Biochemist: The target is a nuclear transport factor 2 family protein from Actinomycetes.

Target sequence: MASFKDNLAEDVTLEGTVMNGVLTGRDAVLAQLAVVSQFYSERVDRFRFEHDDYLVEEYQAVVAGRPITATATMHRDASGRFDHVVVSHRPLSAALTFSRLIAESTLGSDTTNRFYRPEGQTYQDLLAYADEQPHGGIRL

Starting binder sequence: GKSFSDEFFDAFDEWYDLAESGDFDTKDEMEELLQKMEDLAEKADNKEIENVAYLSKAKLEKR

Structural biologist: All structures and binding outcomes here are computer predictions, not measurements.

Biochemist: The first variant combines p.Glu50Ala and p.Asn51Val in binder helix 3. Both original residues rest against target Leu107, and Asn51 also touches target Thr106 and hydrogen-bonds to the backbone of Ser105 and Leu107. Is predicted binding tighter, looser or the same?

Structural biologist: About the same, so the starting binder remains the working design. Ala50 has no lasting contact, Val51 only grazes the target, and binder Tyr54 and Lys59 lose some packing. Those hydrogen bonds appear dispensable.

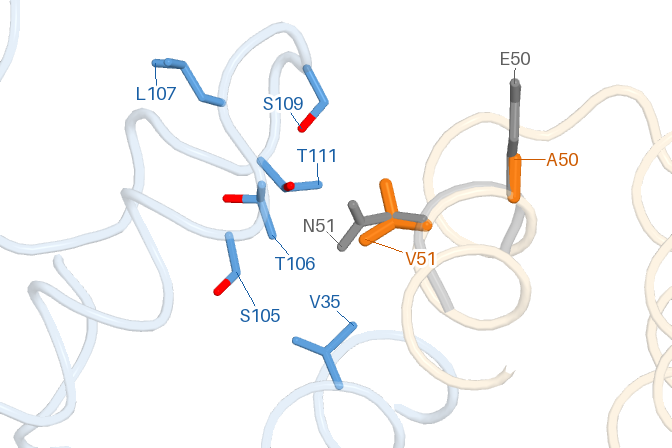
The mutations p.Glu50Ala and p.Asn51Val are shown near target Ser105, Thr106 and Leu107, with old side chains gray, new ones orange and target residues blue. The close-ups each come from a single predicted structure, whose polar contacts are dashed; the text follows the consensus of the predictions, so the two can differ.

Biochemist: How would p.Asn51His with p.Val52Gln change engagement? Binder Val52 sits against target Ala31 and Ala34.

Structural biologist: Predicted engagement weakens greatly, and the binder cannot be placed reliably. A longer, polar glutamine probably suits that alanine surface poorly, though the histidine may contribute.

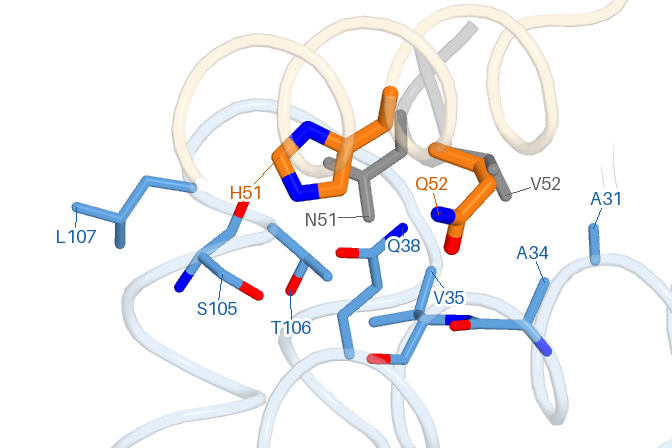
The mutations p.Asn51His and p.Val52Gln appear with target Ala31, Ala34 and Thr106.

Biochemist: In helix 1, binder Asp6 forms a salt bridge with target Arg26 near Asp27, while binder Phe9 lies against target Lys5, Leu30 and Ala31. Do p.Asp6Lys and p.Phe9Gln weaken or strengthen the grip?

Structural biologist: They sharply weaken the predicted grip, leaving no trustworthy arrangement. Placing a positive charge beside arginine and removing a hydrophobic ring could each be responsible.

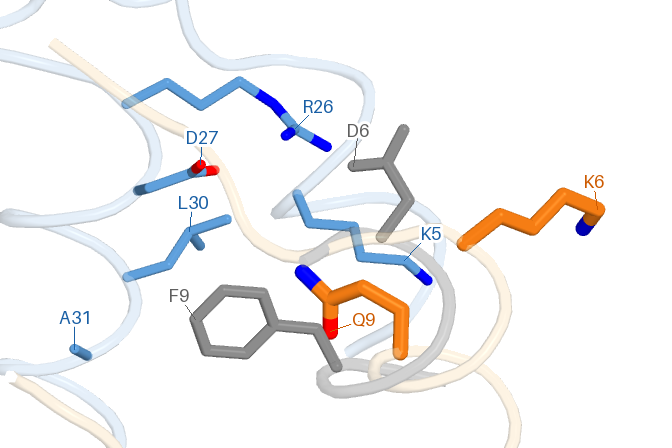
The variant with p.Asp6Lys and p.Phe9Gln is laid onto the earlier pose, beside target Arg26, Leu30 and Ala31.

Biochemist: Would you expect p.Ser5Tyr with p.Phe9Leu to destabilise the complex? Binder Ser5 hydrogen-bonds to target Asp27.

Structural biologist: Yes, it is predicted to be much less stable, with no dependable binding geometry. Tyrosine may be too bulky for serine's place, and leucine may not cover the surface as the ring does. Their effects aren't separated.

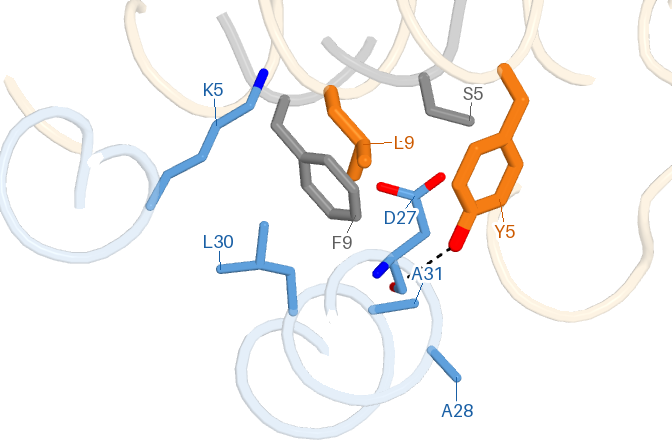
The mutations p.Ser5Tyr and p.Phe9Leu appear with target Asp27, Leu30 and Ala31.

Biochemist: What is the verdict on p.Glu48Asp with p.Ile49Phe, in helix 3? Both old residues brush target Ala31, and Glu48 also skims target Ala28.

Structural biologist: Beneficial in the prediction, and this becomes the working design. Asp48 keeps the same faint contacts, Phe49 settles against target Asp27, and binder Asp6 no longer sits close to that like charge. Added packing and less repulsion may explain the gain, but neither mutation is isolated.

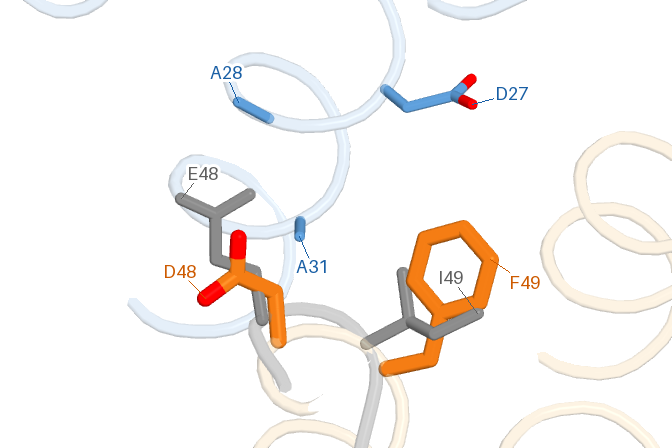
The mutations p.Glu48Asp and p.Ile49Phe appear with target Asp27, Ala28 and Ala31.

Biochemist: Binder Leu55, in helix 3, contacts target Val35, Gln38 and Phe39. Is binding tighter, looser or the same with p.Leu55Val?

Structural biologist: It is predicted to be tighter, so Val55 joins the working design. Valine nestles against target Gln38. Binder Val52 and Tyr54 now reach target Val35 and Ser105, respectively, and binder Asp48 forms a salt bridge with target Arg114. A shorter side chain may let the helix seat better.

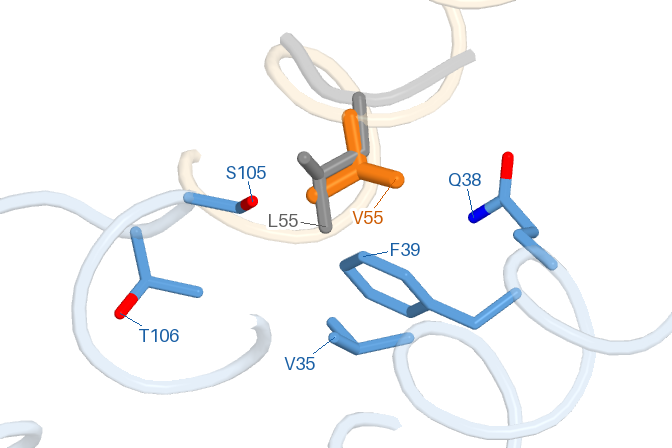
The mutation p.Leu55Val appears with target Val35, Gln38 and Phe39.

Biochemist: How would p.Lys47Pro change engagement? Binder Lys47, at the start of helix 3, only skims target Leu107 and Gly108.

Structural biologist: Modelled engagement is essentially unchanged, so lysine stays. Pro47 makes no persistent contact, while binder Tyr16 gains packing against target Gln38. Proline is often tolerated in a helix's first turn, which may apply here.

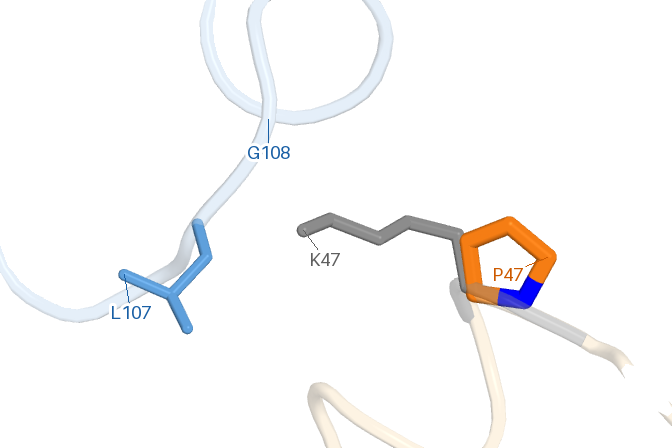
The mutation p.Lys47Pro appears with target Leu107 and Gly108.

Biochemist: Does p.Lys47Ile, replacing that same lysine, weaken or strengthen the grip?

Structural biologist: It greatly weakens the predicted grip, and the binder's placement becomes uncertain. The contacts don't explain this, since lysine hardly meets the target and proline is tolerated.

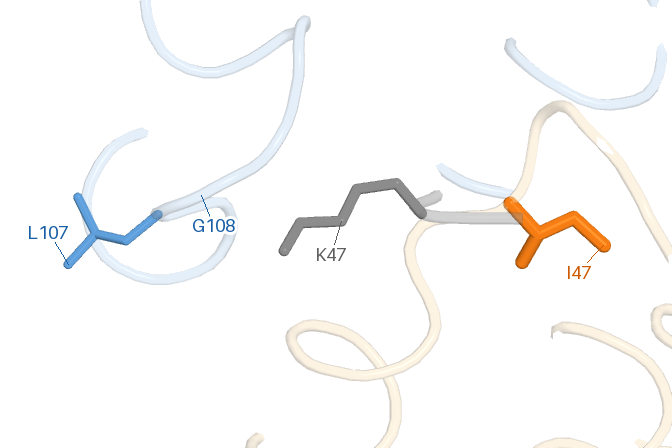
The mutation p.Lys47Ile appears with target Leu107 and Gly108.

Biochemist: Would you expect p.Val55Tyr to destabilise the complex? The valine rests against target Gln38.

Structural biologist: Yes, severe destabilisation is predicted. Tyr55 reaches target Gln38, Phe39 and Ser105, and binder Trp15 and Tyr16 gain contacts. However, the binder loses Asp48's salt bridge, Tyr54's packing against target Ser105 and Ser56's backbone hydrogen bond to target Gln38. Valine beats leucine and tyrosine fares poorly, suggesting that bulk here disturbs the helix's seating.

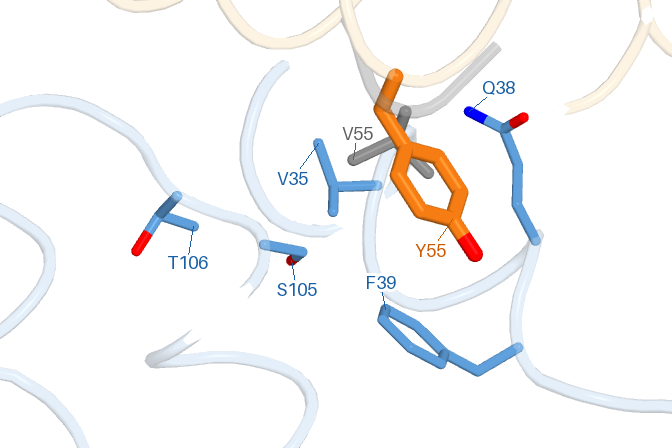
The mutation p.Val55Tyr appears with target Gln38, Phe39 and Ser105.

Biochemist: What is the verdict on p.Tyr16Phe, p.Lys36Glu, p.Glu42Lys and p.Tyr54Arg together? Binder Tyr16 in helix 1 touches target Ser37, and binder Tyr54 in helix 3 touches target Ser105 and Leu107. The other two, in helix 2, have no regular target partner.

Structural biologist: Beneficial for predicted binding, and all four enter the working design. Phe16 lies against target Ser37 and Gln38, Arg54 only brushes tyrosine's former partners, and the helix 2 positions stay off the interface. Binder Asp48 loses its salt bridge, and Val52 its packing against target Val35. Phe16's packing may outweigh these losses, but the credit belongs to the set.

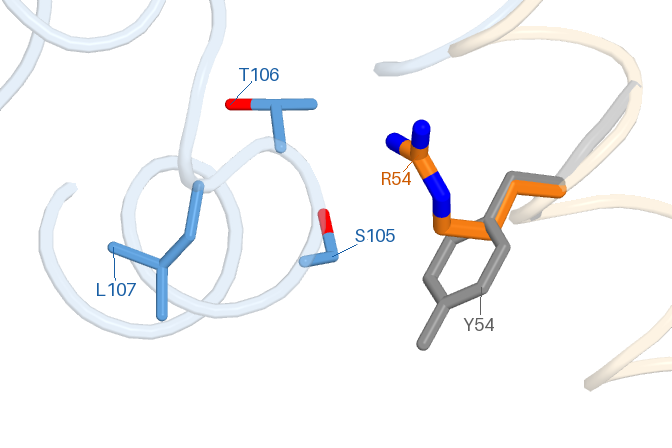
The mutation p.Tyr54Arg appears with target Ser105, Thr106 and Leu107.

Biochemist: Next come p.Asp10Glu, p.Phe12Leu, p.Arg54Lys and p.Ser56Met. In helix 1, Asp10 forms a salt bridge with target Lys5, and Phe12 covers target Ala34 and Gln38. In helix 3, near the lightly engaged Arg54, Ser56 hydrogen-bonds to target Gln38. Tighter, looser or the same?

Structural biologist: Much looser, by prediction. Glu10 loses the salt bridge, Leu12 scarcely reaches target Ala34, and binder Phe9 and Phe16 shift contacts. Met56 trades hydrogen bonding for packing, while Lys54 bonds to the backbone of target Leu107. Disruption around target Lys5 and Gln38 probably outweighs the gains, though no single mutation can be blamed.

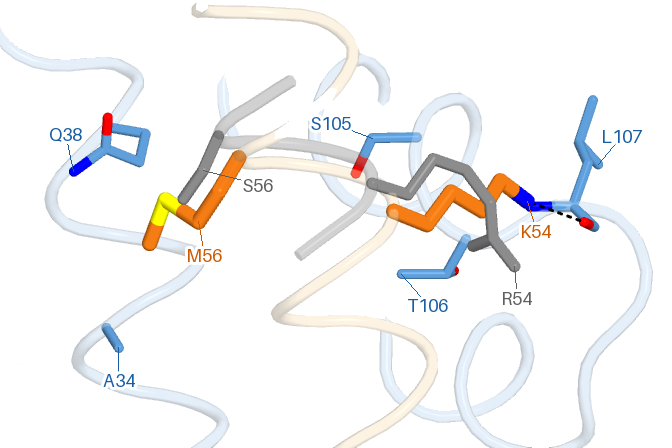
The mutations p.Arg54Lys and p.Ser56Met appear with target Ala34, Gln38 and Leu107.

Biochemist: How would p.Asp13Phe with p.Asn51Gln change engagement? In the working design, Asp13 in helix 1 has no stable contact, and Asn51 leans on target Thr106.

Structural biologist: Predicted engagement weakens. Phe13 meets target Met1, Ala2 and Lys5, and Gln51 adds a hydrogen bond to the backbone of target Ser105. Binder Ser56 loses its backbone bond to target Gln38, so the new contacts may come at the expense of fit elsewhere.

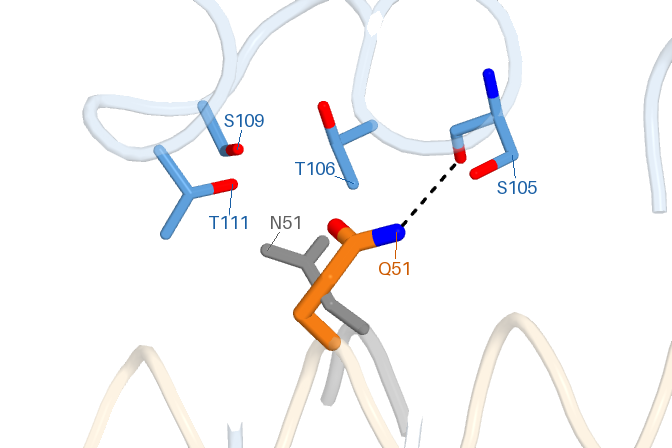
The mutation p.Asn51Gln appears with target Ser105 and Thr106.

Biochemist: Does p.Ala58Lys weaken or strengthen the grip? Binder Ala58, in helix 3, has no consistent target contact.

Structural biologist: Neither, the predicted grip is essentially unchanged, and alanine stays. Lysine finds no partner either, which probably explains the tolerance.

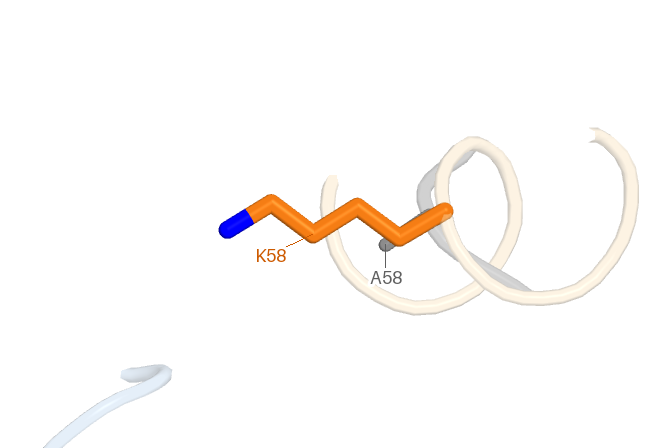
The mutation p.Ala58Lys is shown with no target residue near enough to draw.

Biochemist: Would you expect p.Asn46Ser with p.Asn51Val to destabilise the complex? Binder Asn46 is in a loop off the interface, while Asn51 touches target Thr106.

Structural biologist: No, predicted stability stays about the same, and neither is kept. Val51 contacts target Thr106 and Thr111. Binder Asp48 regains target Arg114, Val52 regains target Val35, and Arg54 bonds to the backbone of target Thr106. These additions bring no evident advantage.

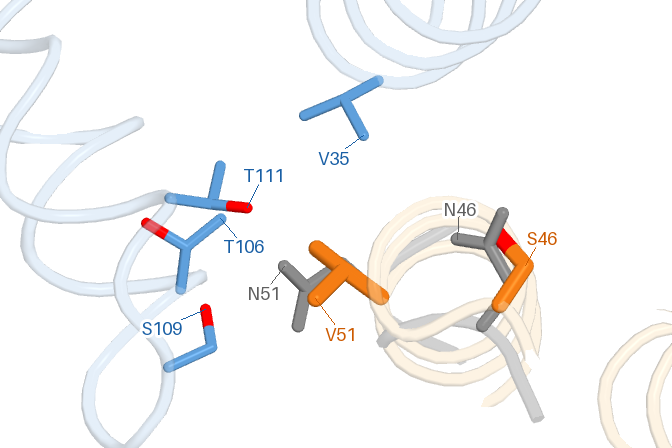
The mutations p.Asn46Ser and p.Asn51Val appear with target Val35, Thr106 and Thr111.

Biochemist: What is the verdict on p.Trp15Tyr with the loop mutation p.Asn46Ser? Binder Trp15, in helix 1, just grazes target Gln38.

Structural biologist: Neutral in the prediction, so the working design stands. Tyr15 grazes the same residue, suggesting that either ring serves at this edge, although binder Ser56 loses its backbone bond to target Gln38.

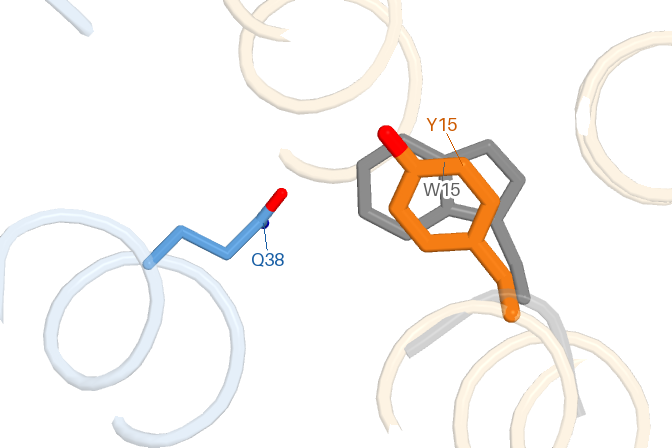
The mutation p.Trp15Tyr appears with target Gln38.

Biochemist: And p.Asn46Ser alone, at that unengaged loop position: tighter, looser or the same?

Structural biologist: Computed binding is about the same, and asparagine stays. Ser46 also lacks a lasting contact. Binder Lys62 picks up target Leu140, apparently to little effect.

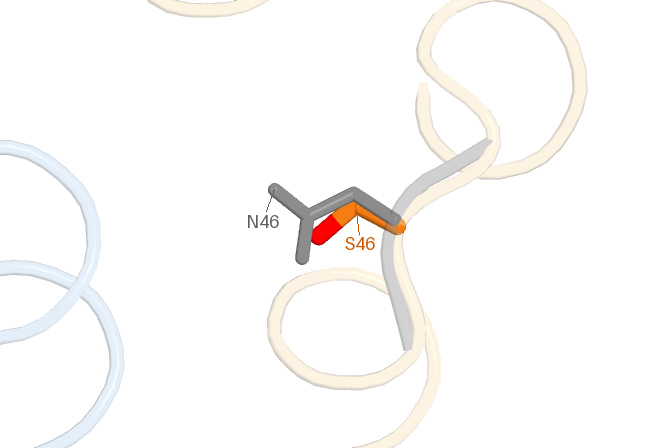
The mutation p.Asn46Ser is shown with the old binder laid onto the new pose and no target residue near enough to draw.

Biochemist: How would p.Asn51Val with p.Ala58Lys change engagement? Of the old residues, only Asn51 holds a contact, with target Thr106.

Structural biologist: Predicted engagement is effectively unchanged, so neither is adopted. Val51 keeps that contact, Lys58 stays free, and binder Val52 regains target Val35. Valine seems simply to stand in for asparagine's packing.

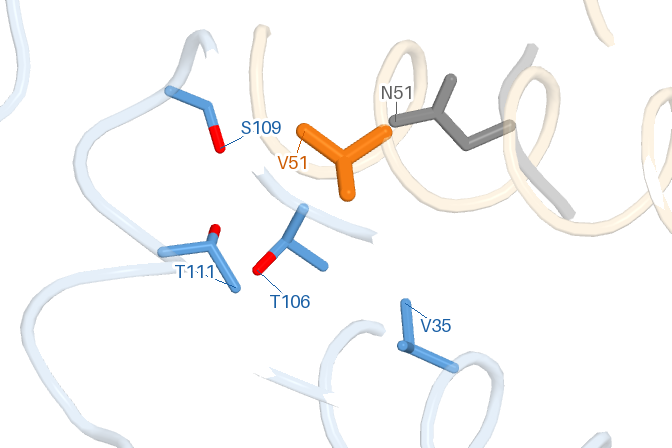
The mutation p.Asn51Val appears with target Val35, Thr106 and Thr111.

Biochemist: Which design is best overall?

Structural biologist: The working design carrying p.Tyr16Phe, p.Lys36Glu, p.Glu42Lys, p.Glu48Asp, p.Ile49Phe, p.Tyr54Arg and p.Leu55Val. Its predicted binding is far better than the starting binder's, and its interface is modelled with confidence.

Final binder sequence: GKSFSDEFFDAFDEWFDLAESGDFDTKDEMEELLQEMEDLAKKADNKDFENVARVSKAKLEKR

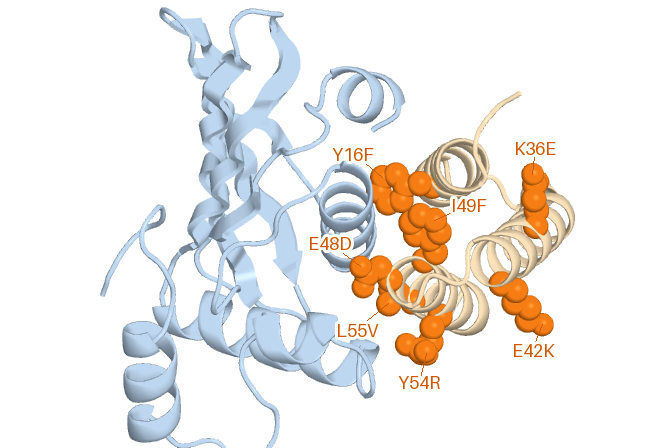
The whole final complex shows the target in pale blue and the binder in pale orange, with side chains that differ from the start as orange spheres.

Biochemist: What does this target want from a binder?

Structural biologist: The predictions favor hydrophobic coverage of the target helix from Asp27 to Gln38. Binder Phe9 covers target Leu30 and Ala31, Phe12 covers target Ala34 and Gln38, Phe16 covers target Ser37 and Gln38, and Phe49 covers target Asp27 and Ala31. Compact valines at binder positions 52 and 55 complete that surface, with the clearest evidence at 55.

They also favor keeping the binder's polar partners: Ser5 for target Asp27, Asp6 and Asp10 for target Arg26 and Lys5, and Ser56 and Lys59 for target Gln38. The binder tolerates Tyr15, Ser46, Pro47, Val51 and Lys58 without gain.

The predictions argue against tyrosine at binder position 55 and, for unclear reasons, isoleucine at 47. They also disfavor shrinking Phe9 or Phe12, reversing Asp6's charge, or enlarging Ser5, Val52 or Ser56, though that evidence comes from combined mutations. Overall, they favor preserving the fit along this target helix over simply adding contacts.